Student: The target is an anti-sigma factor antagonist from Parabacteroides: MEVVIDQKGEETVIKIKGRLDTNTARECEEKVLPVWENPGVKVCVDCSDLEYVSSAGLRLFLILQKMTTAKKGSLRLIGMRNVVRETFSLTGFNALFKIEDVK
The starting binder is an antibody Fv: VH: EVQLVQSGAEVKKPGASVKVSCKASGYTSTLIPMHWVRQAPGQGLEWIGYIYPDSGGTTYARKFQGRVTMTADTSTSTVYMELSSLRSEDTAVYYCARRRPLIEFEFDYWGQGTLVTVSS VL: DVQVTQSPSSLSASVGDRVTITCRSSQSVDGDGINSTLSWYLHKPGKAPQLLIYEISNRASGVPDRFSGSGSGTDFTLTISSLQPEDFATYYCQQSDDDTSTFGQGTKVEIK

Predicted structure:
């Protein structure tokens, strides 16, 4: 699992590559947490290289949404592959997140 | 390494209030909630509630609602727990505790404890 | 409110004994850990509680492998396969979600 964080204009883009499981979700949280230190953050999570999400990965996304709400920011997910998109659909997570196609 | 250091022991009379501090040092984030837990003599651990230091958002156990107030000062990395209308059964050791990462639920870091004695 | 009940309240045992402590929650704990979990702590007088088991069955760093956790739904178990002198303490289970946390009443393990 690899995380790349880039600032593109007013938006912070977090690209997550590989698998989100128990250990890698903890690692991912540690790397991305500083993004939410400032209020009003605009965050885009690029899921185009995200191959798999376990229950721990789903919990990571919940934590990102909670931090975003607390900071009065915005969060959108892009580039989600069919396997991960199906996991979000089956768990009801698509109602909790703004999920968009890659532009 | 995260370290949590609490204020010293307090002796209070019934009906008074006590305010216990917990200062965090080492790597820490204001996004991670600080919890408070107490243990009365001869009793088990009892969860009191938590505060998110960044936002000041709190949640209290039902037993303590109306008597507990938690606050934070992020400039000093310190959180406070104030318990009012003290009774003898509030005599306990009070701990602050914190999760390692937000994704986990468990308390990996604990303060050294603050003894609060309520006696007439 | 979530109720968490441990059994037994206390036990006496000898070094080398296998010890089993049970924990029951009034609400089911997520098997996948998304919204809730169950954990175990060791507590000795004059010290802060020490995390032993997280997410039902995972040992915390530095915890000996004689400690194991198991269970699902509402019923959970901490097992000490061969009790050592340093294991005489009070043990707590904890049920947690993002909003609340509840400890069991504790189980005191005493030397026989």
């Amino acid at each position: 699992m690899e995380v790349v964080i880039d600032q593109k204009g007013e938006e912070t883009v977090i690209k997550i590559k590989g698998r989100l499981d128990t250990n890698t979700a903890r690692e991912c949280e540690e790397k991305v947490l500083p993004v939410w230190e400032n209020p009003g953050v605009k965050v885009c999570v690029d899921c185009s290289d995200l191959e798999y999400v376990s229950s721990a990965g789903l919990r990571l996304f919940l934590i990102l949404q909670k931090m975003t709400t607390a900071k009065k920011g915005s969060l959108r997910l892009i580039g989600m592959r069919n396997v991960v998109r199906e996991t979000f659909s089956l768990t009801g997570f698509n109602a909790l997140f703004k999920i968009e196609d890659v532009k | 390494e995260v370290q949590l250091v609490q204020s010293g022991a307090e002796v209070k009379k019934p009906g008074a209030s006590v305010k216990v501090s917990c200062k965090a040092s080492g790597y820490t984030s204001t996004l991670i909630p600080m919890h408070w837990v107490r243990q009365a003599p001869g009793q088990g651990l009892e969860w009191i509630g938590y505060i998110y230091p960044d936002s000041g958002g709190t949640t209290y156990a039902r037993k303590f609602q109306g008597r507990v107030t938690m606050t934070a000062d992020t400039s000093t990395s310190t959180v406070y727990m104030e318990l009012s209308s003290l009774r003898s059964e509030d005599t306990a050791v009070y701990y602050c505790a914190r999760r390692r990462p937000l994704i986990e639920f468990e308390f990996d870091y604990w303060g050294q404890g603050t003894l609060v004695t309520v006696s007439s | 409110d979530v109720q968490v009940t441990q059994s037994p309240s206390s036990l006496s045992a000898s070094v080398g004994d296998r010890v089993t402590i049970t924990c029951r929650s009034s609400q089911s704990v997520d098997g996948d850990g998304i919204n809730s979990t169950l954990s175990w702590y060791l507590h000795k007088p004059g010290k802060a509680p020490q995390l032993l088991i997280y997410e039902i069955s995972n040992r915390a760093s530095g915890v000996p492998d004689r400690f194991s956790g198991s269970g699902s739904g509402t019923d959970f178990t901490l097992t000490i396969s061969s009790l050592q002198p340093e294991d005489f303490a009070t043990y707590y289970c904890q049920q947690s979600d993002d909003d609340t946390s509840t400890f069991g009443q504790g189980t005191k393990v005493e030397i026989k």
Where does it sit?

Tutor: On a mostly helical surface mixing charged and hydrophobic side chains. All structures and effects here come from comparing computed models, with nothing measured. Numbering is sequential along each chain; H: and L: mark the binder's heavy and light chains, and target residues have no prefix.

Student: For the first trial, a colleague thinks H:I103Y + H:E104Y + L:I34N binds more poorly than the start. Is that true?

Tutor: Yes, predicted binding is far weaker, so the start remains the incumbent. In CDR-H3, H:Ile103 nestles against Ala25, Arg26, Arg59 and Leu60, and H:Glu104 forms a salt bridge with Arg26. In CDR-L1, L:Ile34 meets Ser55, Leu58 and Phe93. The variant has no reliable placement, perhaps because it sacrifices both hydrophobic fit and a charge pair.

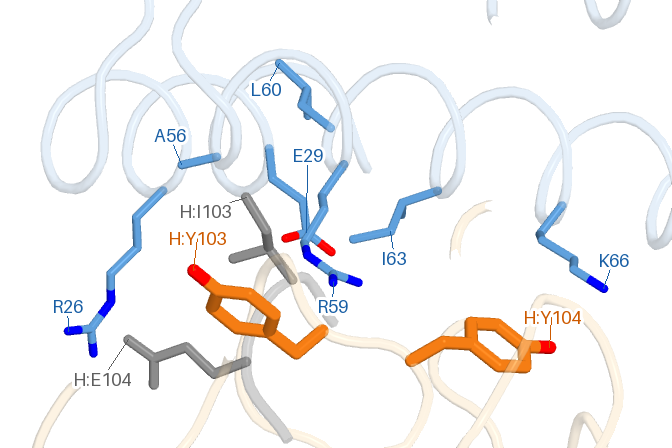
H:I103Y + H:E104Y near Arg26, Glu29 and Arg59, with old side chains gray, new ones orange and target residues blue. Each close-up shows one of several predicted models, with close polar atoms joined by dashes; the text counts only contacts that most of the models share.

Student: H:R100S + H:D108V: keep or toss?

Tutor: Toss; modelled binding worsens greatly, with no dependable pose. Neither original CDR-H3 residue steadily touches the target, so contacts don't explain this.

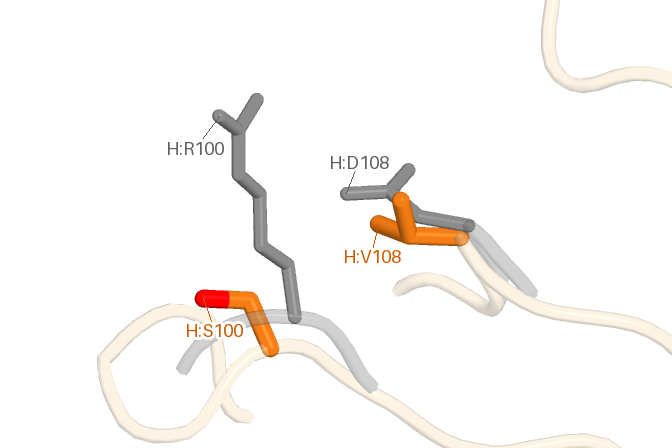
H:R100S + H:D108V overlaid on the incumbent's pose, with no target residue close enough to draw.

Student: Would H:R100S + L:G31P leave binding unaffected?

Tutor: No, it is predicted to drop sharply. L:Gly31 also lacks a steady contact, and the variant's placement is uncertain. Proline might distort CDR-L1, but its effect isn't separated from the serine's.

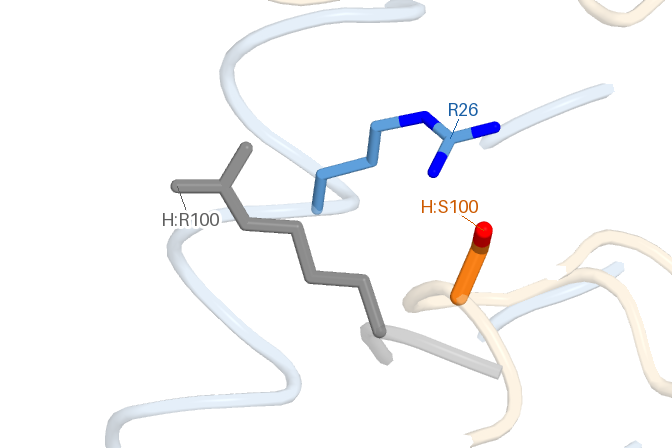
H:R100S beside Arg26.

Student: Does H:L102F + L:Y54F bind more poorly than the incumbent?

Tutor: Yes, far more poorly in the prediction, with no clear pose. H:Leu102 fits against Glu29, Ile63 and Met67 while its backbone hydrogen-bonds to Glu29 and Arg59. A rigid ring may disturb that fit, though the framework change at L:Tyr54 could act indirectly.

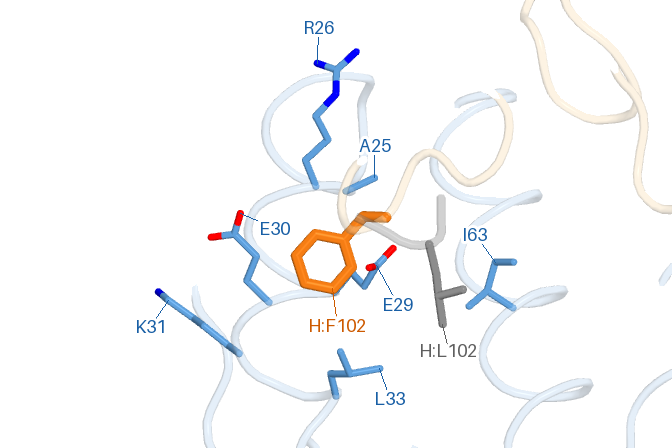
H:L102F overlaid on the incumbent's pose, near Glu29, Leu33 and Ile63.

Student: Keep or toss H:R100S + H:P101G?

Tutor: Keep; predicted binding improves greatly, making this the incumbent. Unlike the arginine, H:Ser100 rests against Arg26 and hydrogen-bonds to it. H:Gly101, like the proline, only grazes Glu29. Elsewhere, H:Ile32 gains contact with Leu33, though H:Glu104 approaches the similarly charged Glu29. Since the serine fares badly with other partners, glycine may give the loop the freedom to use it.

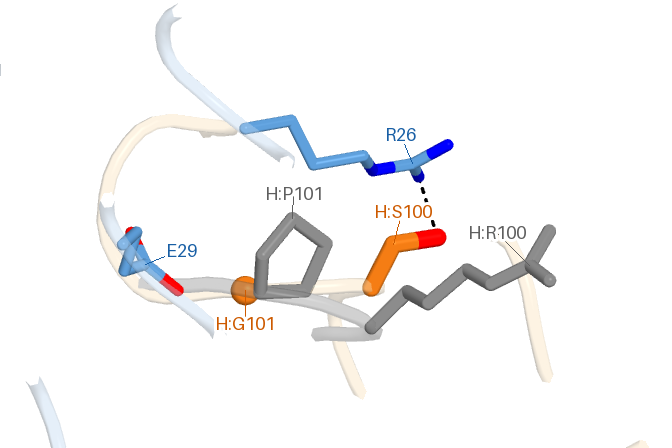
H:R100S + H:P101G with Arg26 and Glu29.

Student: Is binding unaffected by H:E106D + H:D108V + L:A60E?

Tutor: Yes, essentially, as modelled, so the incumbent stays. H:Asp108's faint touch on Arg26 disappears, as does H:Glu104's proximity to Glu29. The other two changed positions have no steady target contact before or after.

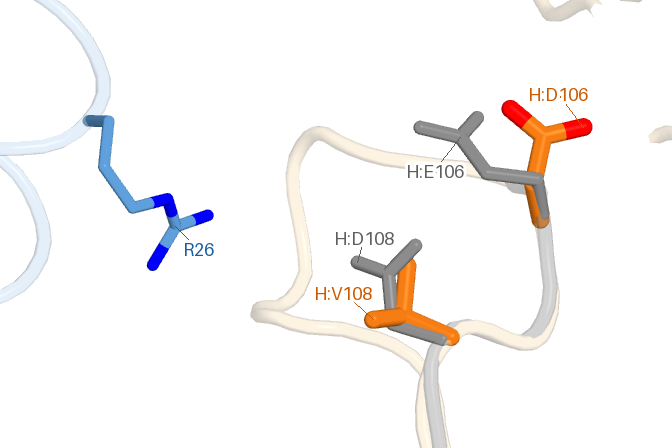
H:E106D + H:D108V with Arg26.

Student: My colleague expects weaker binding from H:D54N + H:L102P. Do the predictions agree?

Tutor: Yes, by a wide margin, and no trustworthy pose emerges. Asparagine removes the charge that H:Asp54, in CDR-H2, pairs with Lys71. Proline lacks a backbone NH and may disrupt the hydrogen bonding and packing that H:Leu102 provides. Either could be responsible.

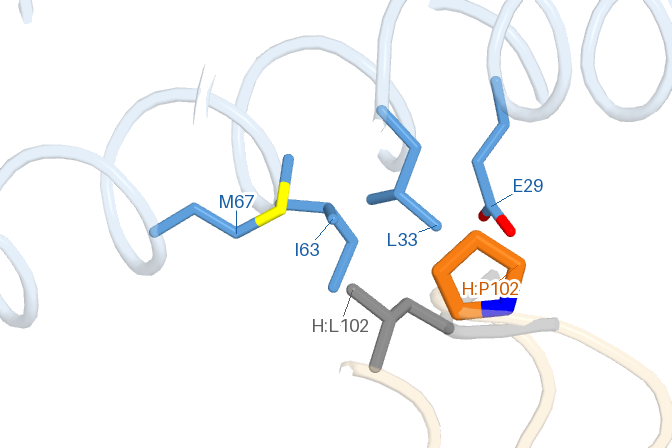
H:L102P overlaid on the incumbent's pose, near Glu29, Ile63 and Met67.

Student: H:Y27V + H:L31W + H:D54E: worth keeping?

Tutor: Toss it; computed binding worsens. In CDR-H1, H:Trp31 retains leucine's contacts with Leu33 and Trp36 and adds Met67 and Lys71. However, H:Glu54 only skims Glu37 and Lys71, without the salt bridge, H:Ile32 leaves Leu33, and H:Tyr27's light touch on Glu30 goes. The bulky tryptophan may be displacing its neighbours.

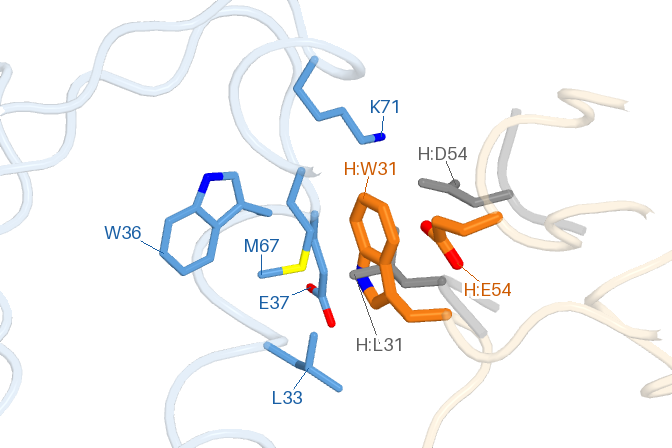
H:L31W + H:D54E among Leu33, Trp36, Met67 and Lys71.

Student: Would binding stay the same with H:S100Q + H:L102H + L:N35V?

Tutor: No, a steep fall is predicted, with the pose unresolved. Glutamine may be too long for serine's hydrogen bond to Arg26, and histidine too polar for Ile63 and Met67. L:Asn35 has only a marginal contact with Leu62 to lose.

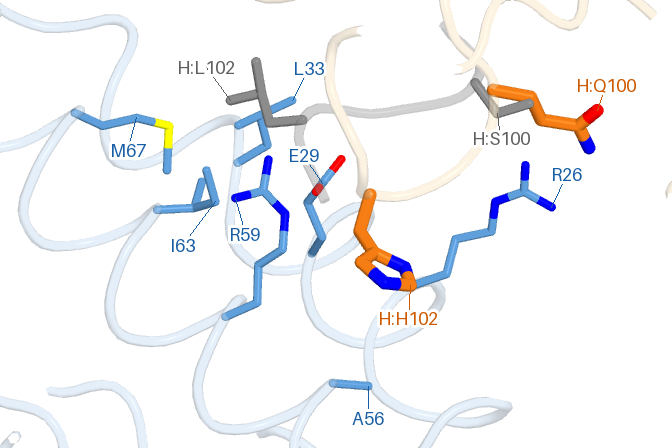
H:S100Q + H:L102H overlaid on the incumbent's pose, near Arg26, Ile63 and Met67.

Student: Is L:N35Y + L:A60E a poorer binder than the incumbent?

Tutor: No, predicted binding is comparable, and the incumbent stays. L:Tyr35 lies against Leu62, which asparagine merely brushes, while L:Glu60 in CDR-L2 makes no steady contact. A ring suits leucine, but the added packing brings no evident gain here.

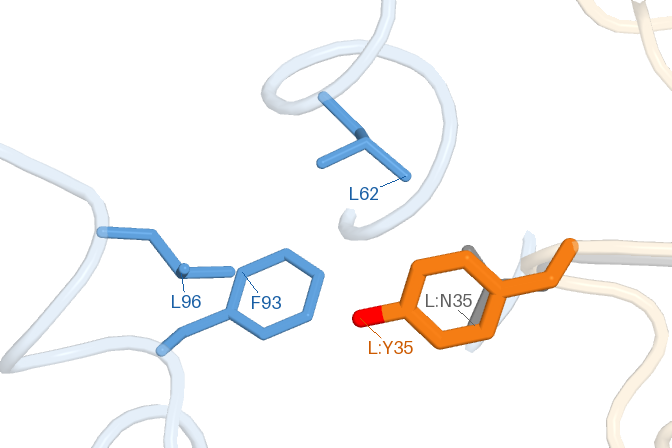
L:N35Y with Leu62, Phe93 and Leu96.

Student: H:L31V + H:R99H + H:G101D: keep or toss?

Tutor: Toss; expected binding is much worse, with no credible placement. Replacing H:Arg99 could ease repulsion from Arg59, but valine may fall short of Leu33 and Trp36, and aspartate would put negative charge near Glu29.

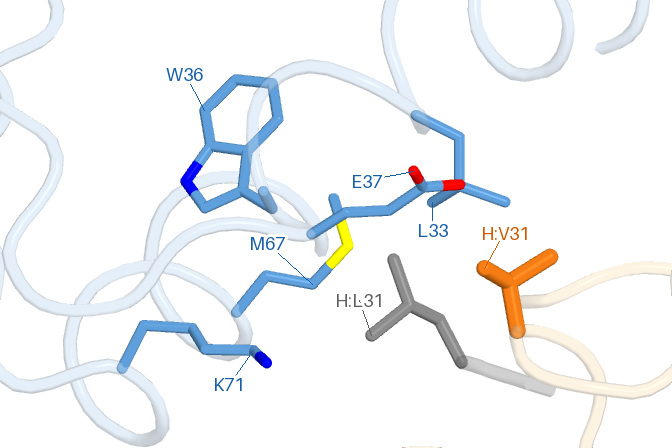
H:L31V overlaid on the incumbent's pose, near Leu33 and Trp36.

Student: Does H:E104W + L:D32T leave binding as it is?

Tutor: No, modelled binding drops greatly, and the pose is uncertain. Tryptophan cannot replace H:Glu104's salt bridge to Arg26, and branched threonine may unsettle L:Asp32's packing and backbone hydrogen bond with Ser55.

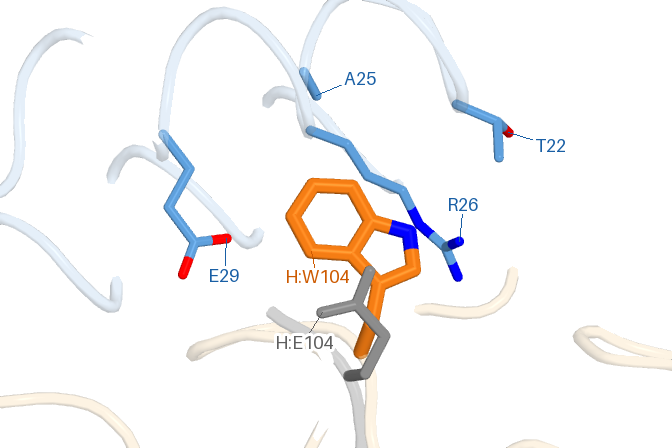
H:E104W near Ala25, Arg26 and Glu29.

Student: My colleague suspects H:Y52N + H:D108V + L:N35Y weakens binding. Does it?

Tutor: No, it is predicted to bind more strongly and becomes the incumbent. L:Tyr35 again lies against Leu62, H:Val108 gives up the faint Arg26 contact, and neither H:Tyr52 nor H:Asn52 steadily touches the target. Both H:D108V and L:N35Y appear in neutral trials, so the gain may come from H:Y52N or the combination; contacts don't settle it.

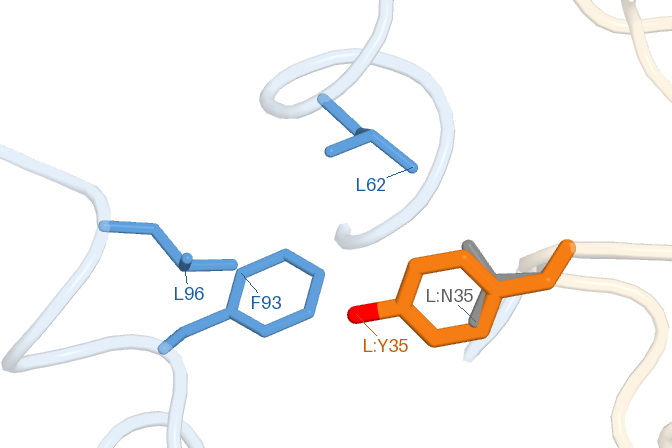
L:N35Y beside Leu62, Phe93 and Leu96.

Student: Keep or toss H:S29H + H:E104R + L:Y35Q?

Tutor: Toss; predicted binding worsens. H:His29 meets Leu33 more fully than serine does, but H:Arg104 loses the salt bridge to Arg26, which probably repels it. H:Ile103's packing shifts from Arg26 to Glu29, and L:Gln35 scarcely reaches Leu62.

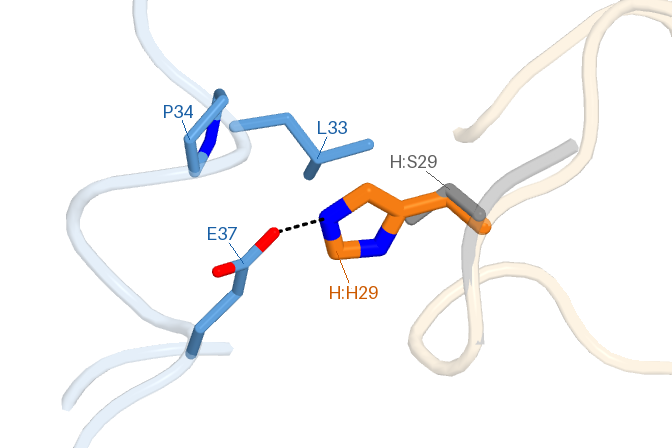
H:S29H with Leu33, Pro34 and Glu37.

Student: Would H:L31G + L:Y35N leave binding unchanged?

Tutor: No, computed binding falls sharply, without a settled pose. Glycine offers Leu33 and Trp36 no side chain, and asparagine removes the ring from Leu62. Earlier incumbents manage with L:Asn35, so losing the leucine is the likelier cause.

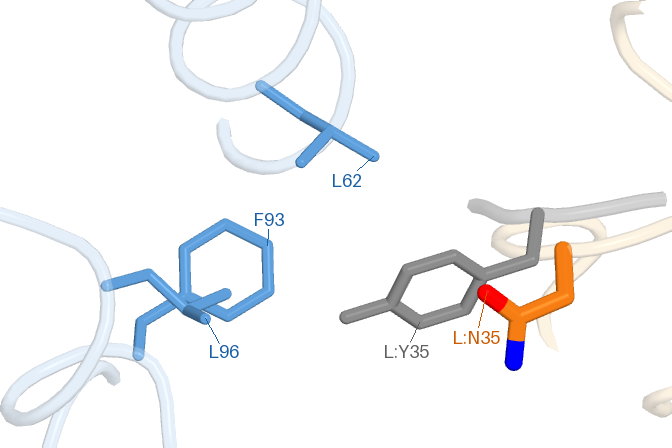
L:Y35N overlaid on the incumbent's pose, near Leu62, Phe93 and Leu96.

Student: Does H:S100D + L:D98V bind more poorly than the incumbent?

Tutor: Yes, far more poorly by prediction, and it cannot be placed reliably. L:Asp98, in CDR-L3, forms salt bridges with Arg59 and Lys66, which valine cannot do. H:Ser100 only grazes Arg26 in this incumbent, though a charge there might also disturb the loop.

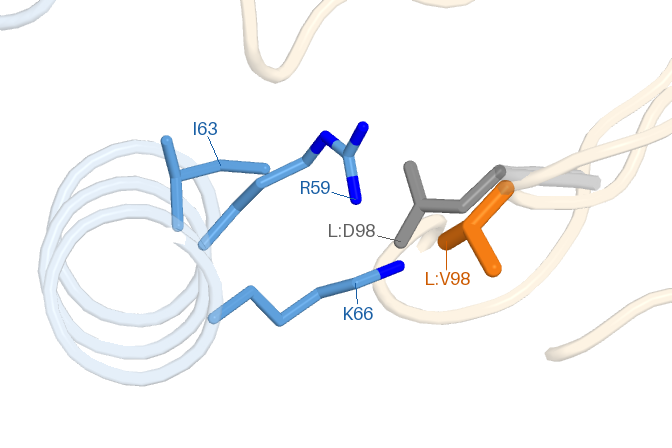
L:D98V overlaid on the incumbent's pose, near Arg59, Ile63 and Lys66.

Student: Which design is best overall?

Tutor: The one carrying H:Y52N + H:R100S + H:P101G + H:D108V + L:N35Y, with a confidently modelled interface and far better predicted binding than the start: VH: EVQLVQSGAEVKKPGASVKVSCKASGYTSTLIPMHWVRQAPGQGLEWIGYINPDSGGTTYARKFQGRVTMTADTSTSTVYMELSSLRSEDTAVYYCARRSGLIEFEFVYWGQGTLVTVSS VL: DVQVTQSPSSLSASVGDRVTITCRSSQSVDGDGIYSTLSWYLHKPGKAPQLLIYEISNRASGVPDRFSGSGSGTDFTLTISSLQPEDFATYYCQQSDDDTSTFGQGTKVEIK

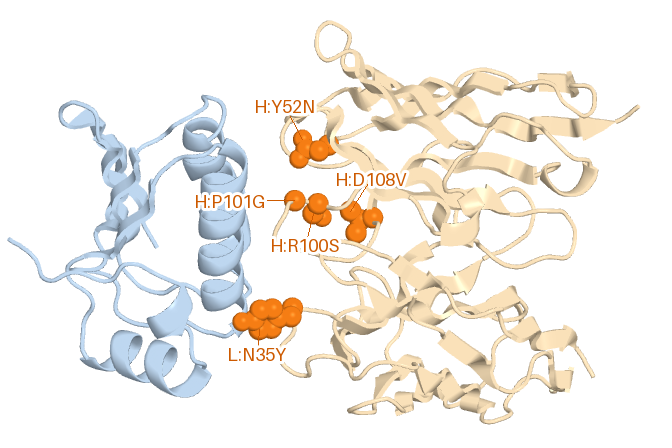
The whole final complex, target pale blue and binder pale orange, with side chains that differ from the start as orange spheres.

Student: What does this target want from a binder?

Tutor: The predictions favor aliphatic side chains on its hydrophobic patches: H:Leu31 on Leu33 and Trp36, H:Leu102 on Ile63 and Met67, H:Ile103 on Ala25 and Leu60, and L:Ile34 on Leu58 and Phe93. The last three also make backbone hydrogen bonds with Arg59.

They favor acids facing its basic residues: H:Asp54 at Lys71, H:Glu104 at Arg26, and L:Asp98 at Arg59 and Lys66. They also prefer the small H:Ser100 and H:Gly101 together, and an aromatic L:Tyr35 on Leu62 when accompanied by H:Asn52 and H:Val108.

They disfavor variants that break those salt bridges or swap the aliphatic anchors for aromatic, polar or smaller residues, even when new contacts appear. Because every trial combines changes, each single-position preference remains an inference.